Tuning a nanobody against a sialate O-acetylesterase domain-containing protein

The target, a sialate O-acetylesterase domain-containing protein or one domain of it: MAGFLWWQGDKDRYNAAHSAMYGKNLVQLFKALRKEFNAPKAKMVVATLGQTDKDEATGNEKMIIDGMFAFGKAYPGEAAVVYTHPLSMGSSSNAHYGGNAKTYMNVGLGMGAAMVELLKGAK

The starting nanobody, numbered sequentially along the chain: QVQLVESGGGVVQPGRSLRLSCAASGFTFSSAFMGWYRQAPGKQRELVASIFSFGGSPNYADSVKGRFTISRDNSKNTMYLQMNSLKPEDTAVYYCAKLDVIPTDGWKDYWGQGTQVTVSS

The predicted pose of the binder on its target:
Amino acid sequence: MAGFLWWQGDKDRYNAAHSAMYGKNLVQLFKALRKEFNAPKAKMVVATLGQTDKDEATGNEKMIIDGMFAFGKAYPGEAAVVYTHPLSMGSSSNAHYGGNAKTYMNVGLGMGAAMVELLKGAK
Amino acid sequence: QVQLVESGGGVVQPGRSLRLSCAASGFTFSSAFMGWYRQAPGKQRELVASIFSFGGSPNYADSVKGRFTISRDNSKNTMYLQMNSLKPEDTAVYYCAKLDVIPTDGWKDYWGQGTQVTVSS
């Protein structure tokens, strides 16, 4: 098992407690996934919510994106964050980006690129 | 040092076209995520179009779809925005940006100085 790809958090933005704990919950998730799959060296890539603009975000959306960033910073070389707002123009995540297959492909390519860089650094 | 220099702005009548250019230097252009932003007076800066380094499709804001086309020429380290059927609502300062899509130590976006586009009778 080389790694985990995570693109979730849309429902958490409707709950302040879930939003505030998001980064800590990512740490627990990462540890649980490594244990469950017997993959202590597996990498993790987390993609941000496409509707969240890092420069404009407030409230719950800011807590979630800040939590994602803090998670990636806490695991240098083991985890990375992909900022997907530029990749997902045109709609929001809870509307499935208007069914826009281009958004899903672009996000997948971005997450793939981040995973490749993590795996190269594994040495 | 990252440098982004926009050109091609001006004053035009509604329905006309402009082509913006962004000359880039100080980084590997072919591997960069690039975008065009605009900011009208008293409004927040908004992403207009983005173009990817690894084969994804360009994205456009709904307000410009079908009228604007983003492109890049990696041999010239230049990004373009072809703006057709311009409307008064397109009046703004247009910025070229290099986006930090995969941040490692904070978000480090880079912006050009901007070029004014004015669409008026």

All structures and binding effects described here are computed, not measured.

Q: The starting nanobody is the first template, the design to beat. What comes of asparagine in place of Phe52 and tryptophan in place of Gly56, both in CDR2?

A: Computed binding goes down. Phe52 rests against the target's Pro86, Leu87 and Asn106, while Gly56 only grazes the surface. The variant cannot be placed reliably, so lost aromatic packing, added bulk or both could be responsible.

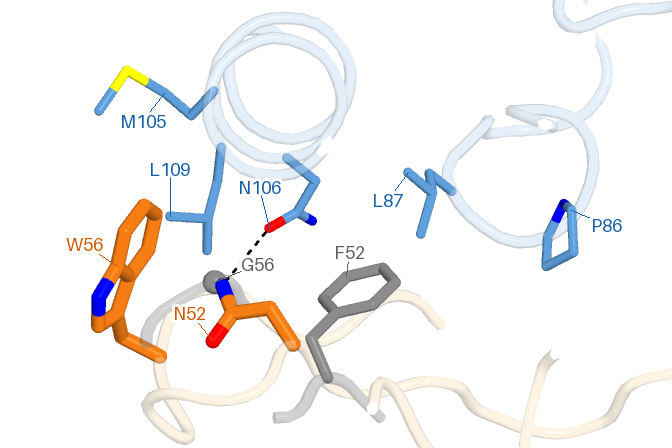
Asparagine in place of Phe52 and tryptophan in place of Gly56, with old side chains gray, new ones orange, and target residues including Pro86, Leu87 and Asn106 blue. Throughout, dashed lines are the polar contacts of just the one model drawn; the text follows the consensus of the predictions, so the two can differ.

Q: What does proline in place of Ile102 do in CDR3?

A: The predicted effect is strongly negative. Ile102 covers Ala113 and Ala114 on a target helix. No dependable complex emerges with proline, which may both cover this patch poorly and distort the loop.

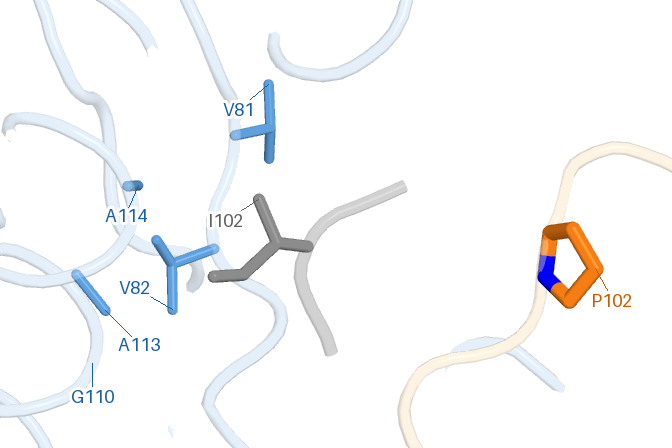
Proline in place of Ile102, overlaid on the template's pose, with target Val82, Ala113 and Ala114.

Q: How does asparagine in place of Asp109, also in CDR3, fare?

A: It is inferior by the score. Asp109 forms a salt bridge with the target's Lys54, though it also lies near the like-charged Asp55. The variant's contacts are uncertain, but the attraction given up probably outweighs the repulsion relieved.

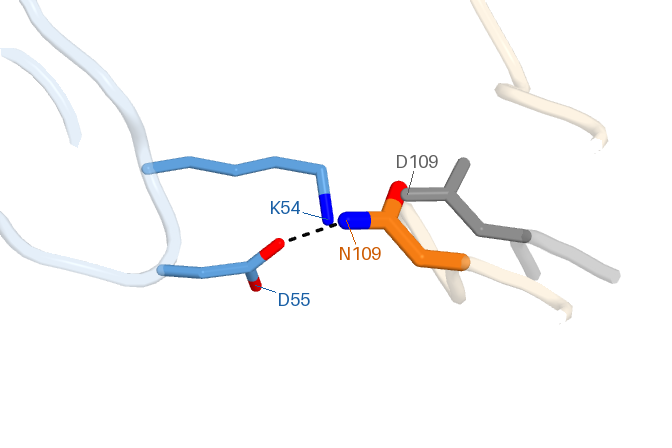
Asparagine in place of Asp109, with target Lys54 and Asp55.

Q: And tryptophan in place of Asp105, in the same loop?

A: Computed binding goes down sharply, and the variant has no reliable pose. Asp105 only brushes the target's Lys73, so its contacts do not explain a loss this large.

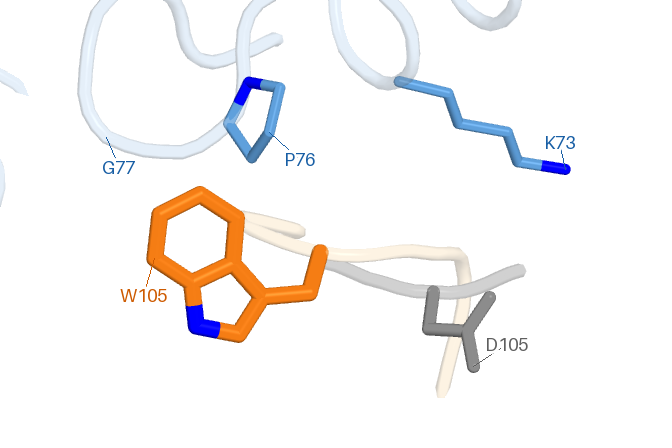
Tryptophan in place of Asp105, with target Lys73, Pro76 and Gly77.

Q: What happens with glutamine in place of Asn59, in CDR2?

A: Computed binding is about level, and the template stays. Both amides hydrogen-bond to the target backbone at Leu87 and lie against Met89. The longer glutamine also presses on target Leu87 and Ser88, to no evident benefit.

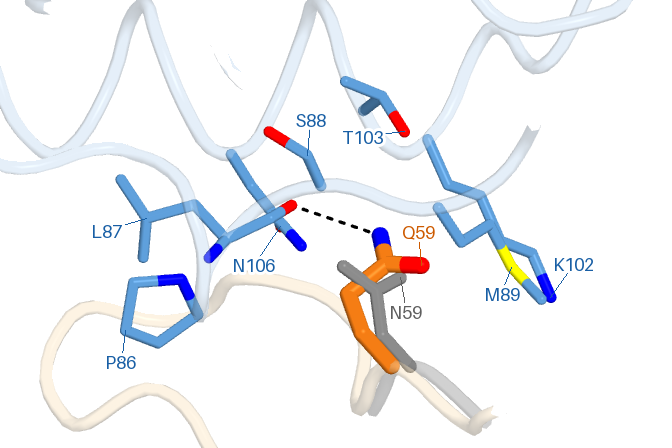
Glutamine in place of Asn59, with target Leu87, Ser88 and Met89.

Q: In CDR1, what is the effect of proline in place of Phe33?

A: It is predicted to strengthen binding, and Pro33 enters the template. Neither residue touches the target consistently, so direct contacts offer no explanation. Proline's rigid ring may help shape the neighbouring binding loops.

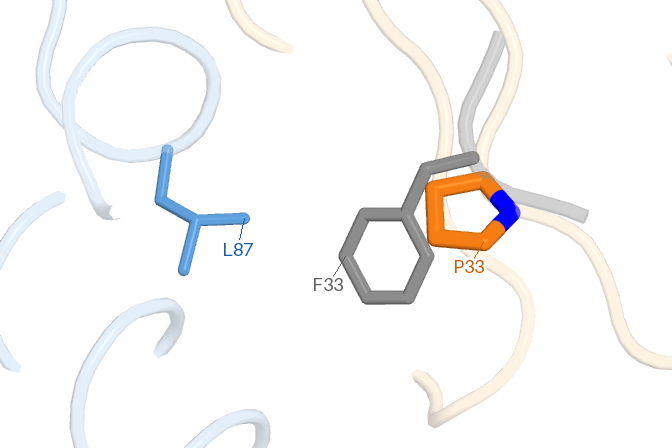
Proline in place of Phe33, with target Leu87.

Q: Back in CDR2, how does tyrosine in place of Asn59 compare?

A: The predicted effect is negative. In this template Asn59 hydrogen-bonds to the target's Asn106 and to its backbone at Pro86 and Leu87. Tyrosine lies against Pro86, Ser88 and Met89 but makes none of those bonds, which suggests that packing cannot replace an amide here.

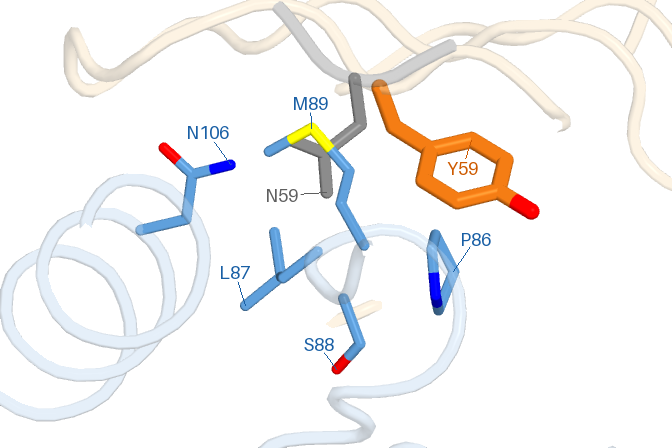
Tyrosine in place of Asn59, with target Pro86, Leu87, Ser88 and Met89.

Q: What about isoleucine in place of Pro103, in CDR3?

A: Computed binding hardly moves, and the mutation is set aside. Pro103 touches the target's Phe69. Isoleucine, having the backbone NH that proline lacks, makes a backbone hydrogen bond to Val81 in a target strand and packs against it. Meanwhile the binder's Asn59 loses its Leu87 packing and Asn106 bond, perhaps cancelling the gain.

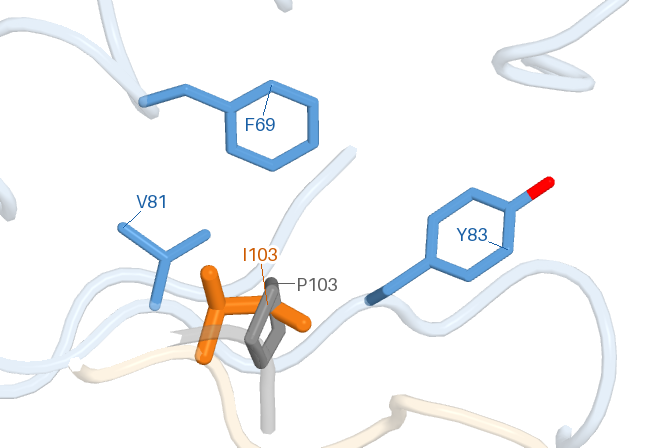
Isoleucine in place of Pro103, with target Phe69, Val81 and Tyr83.

Q: What follows from alanine in place of Asp100 together with aspartate in place of Gly106, both in CDR3?

A: The pair is superior by the score and joins the template. Neither position has more than a glancing contact before or after. Nearby, the binder's Val101 gains packing on target Pro86, and its Trp107 trades packing on target Lys54 for a backbone hydrogen bond to it and contact with Val81. Asn59 and Ile102 of the binder lose their links to Asn106 and Ala114, respectively. The loop may settle better overall, but neither mutation can be credited alone.

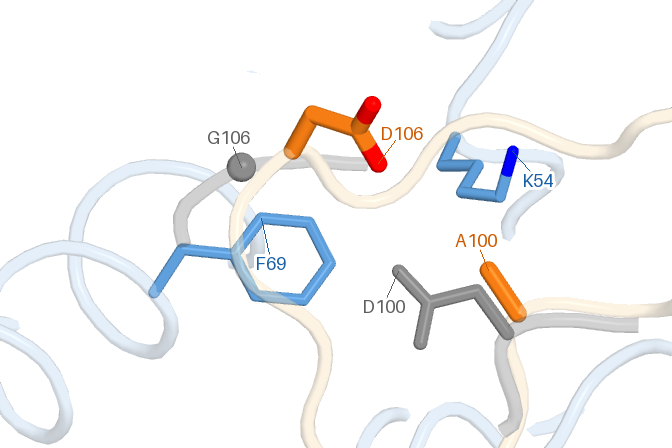
Alanine in place of Asp100 and aspartate in place of Gly106, with target Lys54 and Phe69.

Q: How does CDR2 take tyrosine in place of Ser50?

A: The variant is far inferior by the score. The small serine hydrogen-bonds to the target backbone at Pro86. Tyrosine yields no trustworthy pose, plausibly because its ring is too large for that space.

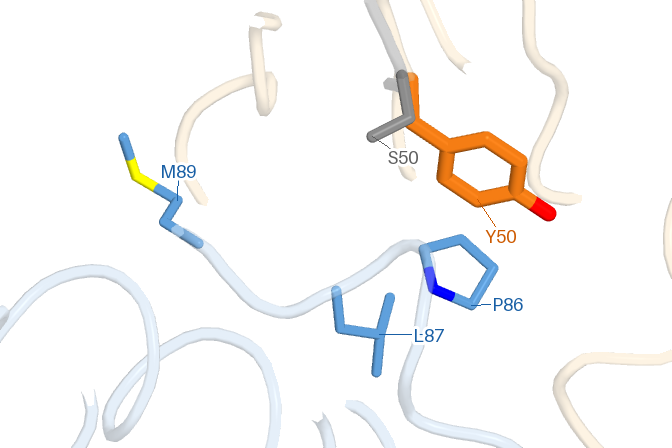
Tyrosine in place of Ser50, with target Pro86, Leu87 and Met89.

Q: With Ala100 and Asp106 in the template, what does isoleucine in place of Pro103 do?

A: Computed binding is again essentially unchanged, so proline stays. Where Pro103 skims the target's Ala80 and Val81, isoleucine bonds to the Val81 backbone and packs against Val81 and Tyr83. The binder's Ile102 gains helix contacts, but its Trp107 leaves Val81 and Tyr83 and its Val101 leaves Pro86, in what looks like an even trade.

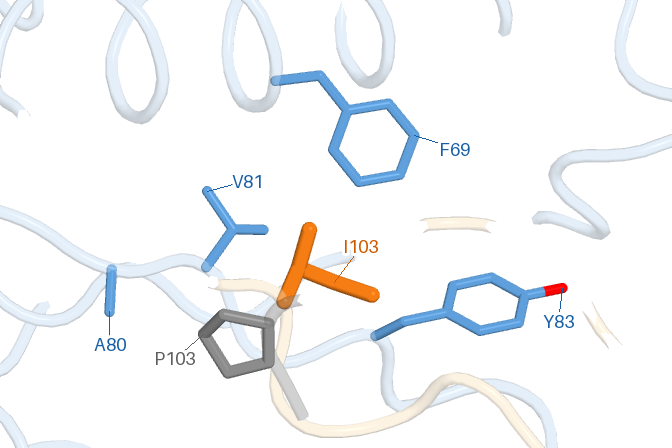
Isoleucine in place of Pro103, with target Ala80, Val81 and Tyr83.

Q: What is the result of glutamine in place of Trp107, in CDR3?

A: It is predicted to weaken binding. Trp107 spreads over the target's Phe69, Val81 and Tyr83, and its backbone bonds to Lys54. Glutamine scarcely reaches Phe69, and new packing by the binder's Ile102 and Pro103 apparently does not make up the difference.

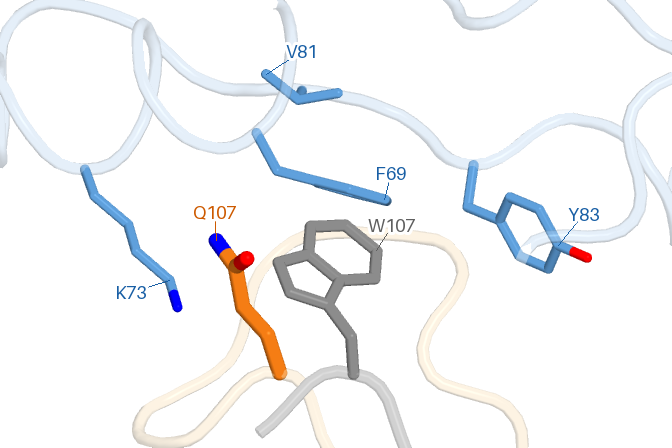
Glutamine in place of Trp107, with target Phe69, Val81 and Tyr83.

Q: And tryptophan in place of Val101, earlier in that loop?

A: Computed binding goes down steeply. Val101 pairs backbone to backbone with the target's Tyr83 and tucks against Pro86 and Leu87. The variant's position is unresolved, but a bulky indole could well force those backbones apart.

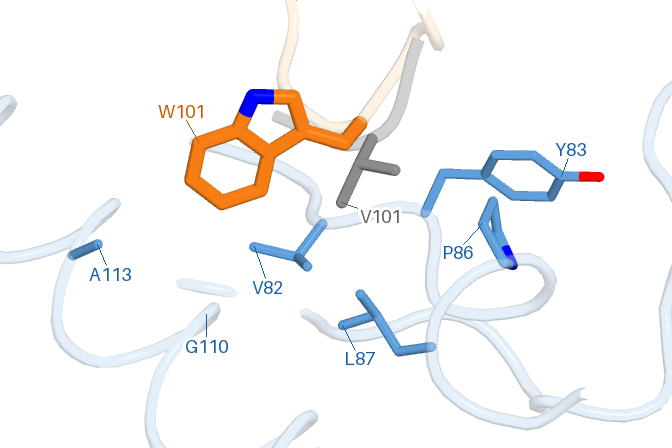
Tryptophan in place of Val101, with target Tyr83, Pro86 and Leu87.

Q: This trial combines isoleucine in place of Pro103, tyrosine in place of Thr104 and glutamine in place of Trp107. How does that CDR3 perform?

A: Computed binding goes up, and all three pass into the template. Ile103 turns proline's faint contact into a backbone bond with target Val81 and packing on Phe69, Val81 and Tyr83, the patch Trp107 covers in the previous template. Gln107 retains the Lys54 bond and Phe69 contact. Tyr104 reaches target Ala80 and Leu118, whereas threonine has no lasting partner. The binder's Ile102 and Asp105 also gain contacts, while its Val101 slips off Pro86.

Separately, Ile103 is neutral and Gln107 unfavorable, so the gain presumably comes from Tyr104, from cooperation among the mutations, or both.

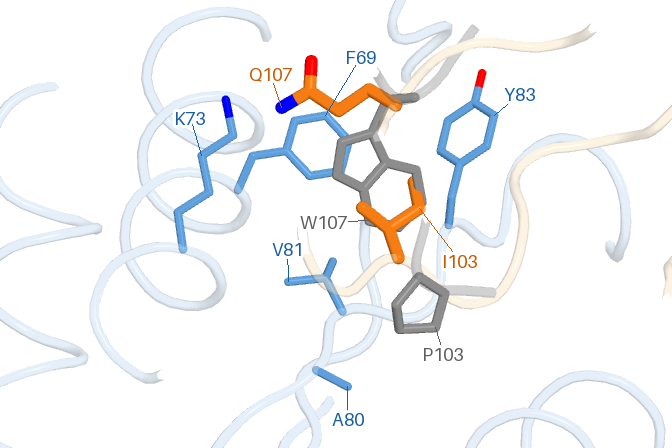
Isoleucine in place of Pro103 and glutamine in place of Trp107, with target Phe69, Val81 and Tyr83.

Q: What of valine in place of Asn59 in CDR2, with tyrosine in place of Ile102 and tryptophan in place of Gln107 in CDR3?

A: The predicted effect is negative. Valine touches target Leu87, Ser88 and Met89 but cannot make asparagine's hydrogen bonds. Tyr102 keeps target Ala114 and exchanges Ala113 for Val82. Trp107 adds contact with target Lys73, which the binder's Asp105 loses, and Tyr104 parts from target Leu118. The missing amide echoes the Tyr59 trial, although no single cause is isolated.

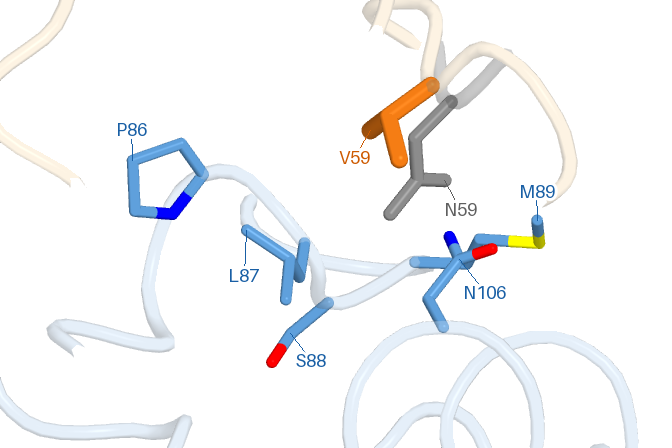
Valine in place of Asn59, with target Pro86, Leu87, Ser88 and Met89.

Q: How does asparagine in place of Ser50, in CDR2, turn out?

A: The predicted effect is positive, and the template takes on Asn50. Like serine, it hydrogen-bonds to the target backbone at Pro86. The binder's Pro58 gains a backbone bond to target Lys102, and Val101 returns to Pro86 as framework Leu47 leaves it. A modestly longer polar side chain may seat the nanobody better without tyrosine's bulk.

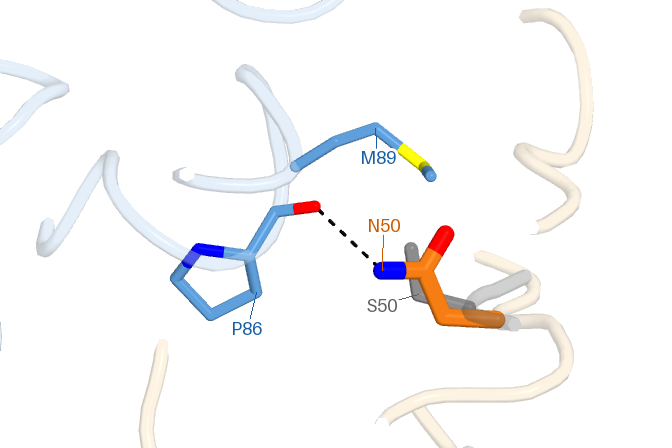
Asparagine in place of Ser50, with target Pro86 and Met89.

Q: What does tyrosine in place of Phe54 do in CDR2?

A: It is inferior by the score. Both rings lie on the target helix at Leu109, Gly110 and Ala113, but tyrosine loses Leu87, and the binder's Asn59 and Val101 lose their hold on Pro86. The added hydroxyl probably suits this nonpolar patch poorly.

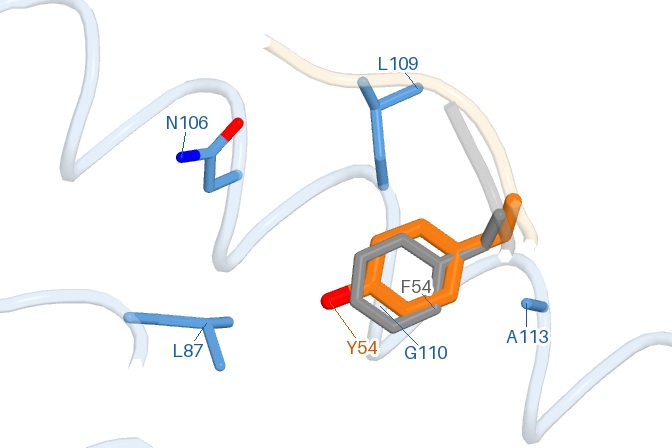
Tyrosine in place of Phe54, with target Leu87, Leu109, Gly110 and Ala113.

The best design overall carries Pro33, Asn50, Ala100, Ile103, Tyr104, Asp106 and Gln107. It is far superior to the start by the score, and its interface is predicted with confidence.

Its sequence: QVQLVESGGGVVQPGRSLRLSCAASGFTFSSAPMGWYRQAPGKQRELVANIFSFGGSPNYADSVKGRFTISRDNSKNTMYLQMNSLKPEDTAVYYCAKLAVIIYDDQKDYWGQGTQVTVSS

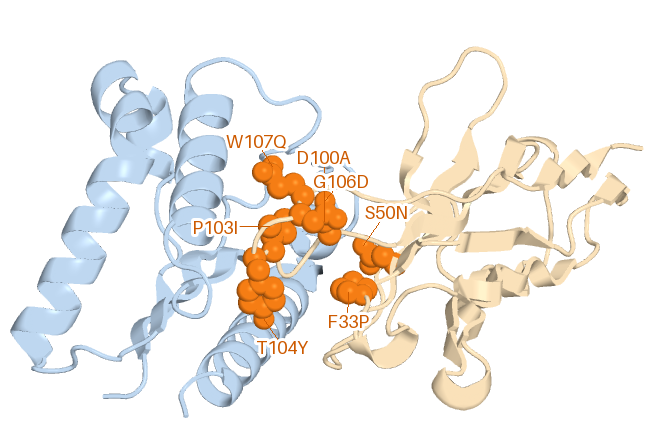
The final complex, with the target pale blue, the binder pale orange and side chains that differ from the start as orange spheres.

The predictions favor a binder that pairs with this target's backbone and covers the nonpolar patches alongside. In CDR2, that means a compact hydrogen-bonding residue at 50, with asparagine the best tried, and an amide at 59, both facing the target backbone around Pro86 and Leu87. Phenylalanines at 52 and 54 cover Leu87 and the adjacent helix.

In CDR3, they favor Val101 and Ile103 bonding to the target backbone at Tyr83 and Val81, Ile102 on the helix alanines, and Tyr104 against target Ala80 and Leu118. The target's Phe69 and Tyr83 seem to need hydrophobic cover, from either Trp107 or Ile103. Aspartates at 105 and 109 form salt bridges with target Lys73 and Lys54. Pro33 and the Ala100 and Asp106 pair appear to help indirectly.

The predictions disfavor large aromatics at binder positions 50, 101 and 105, proline at 102, a ring hydroxyl at 54, and losing the amide at 59 or the charge at 109.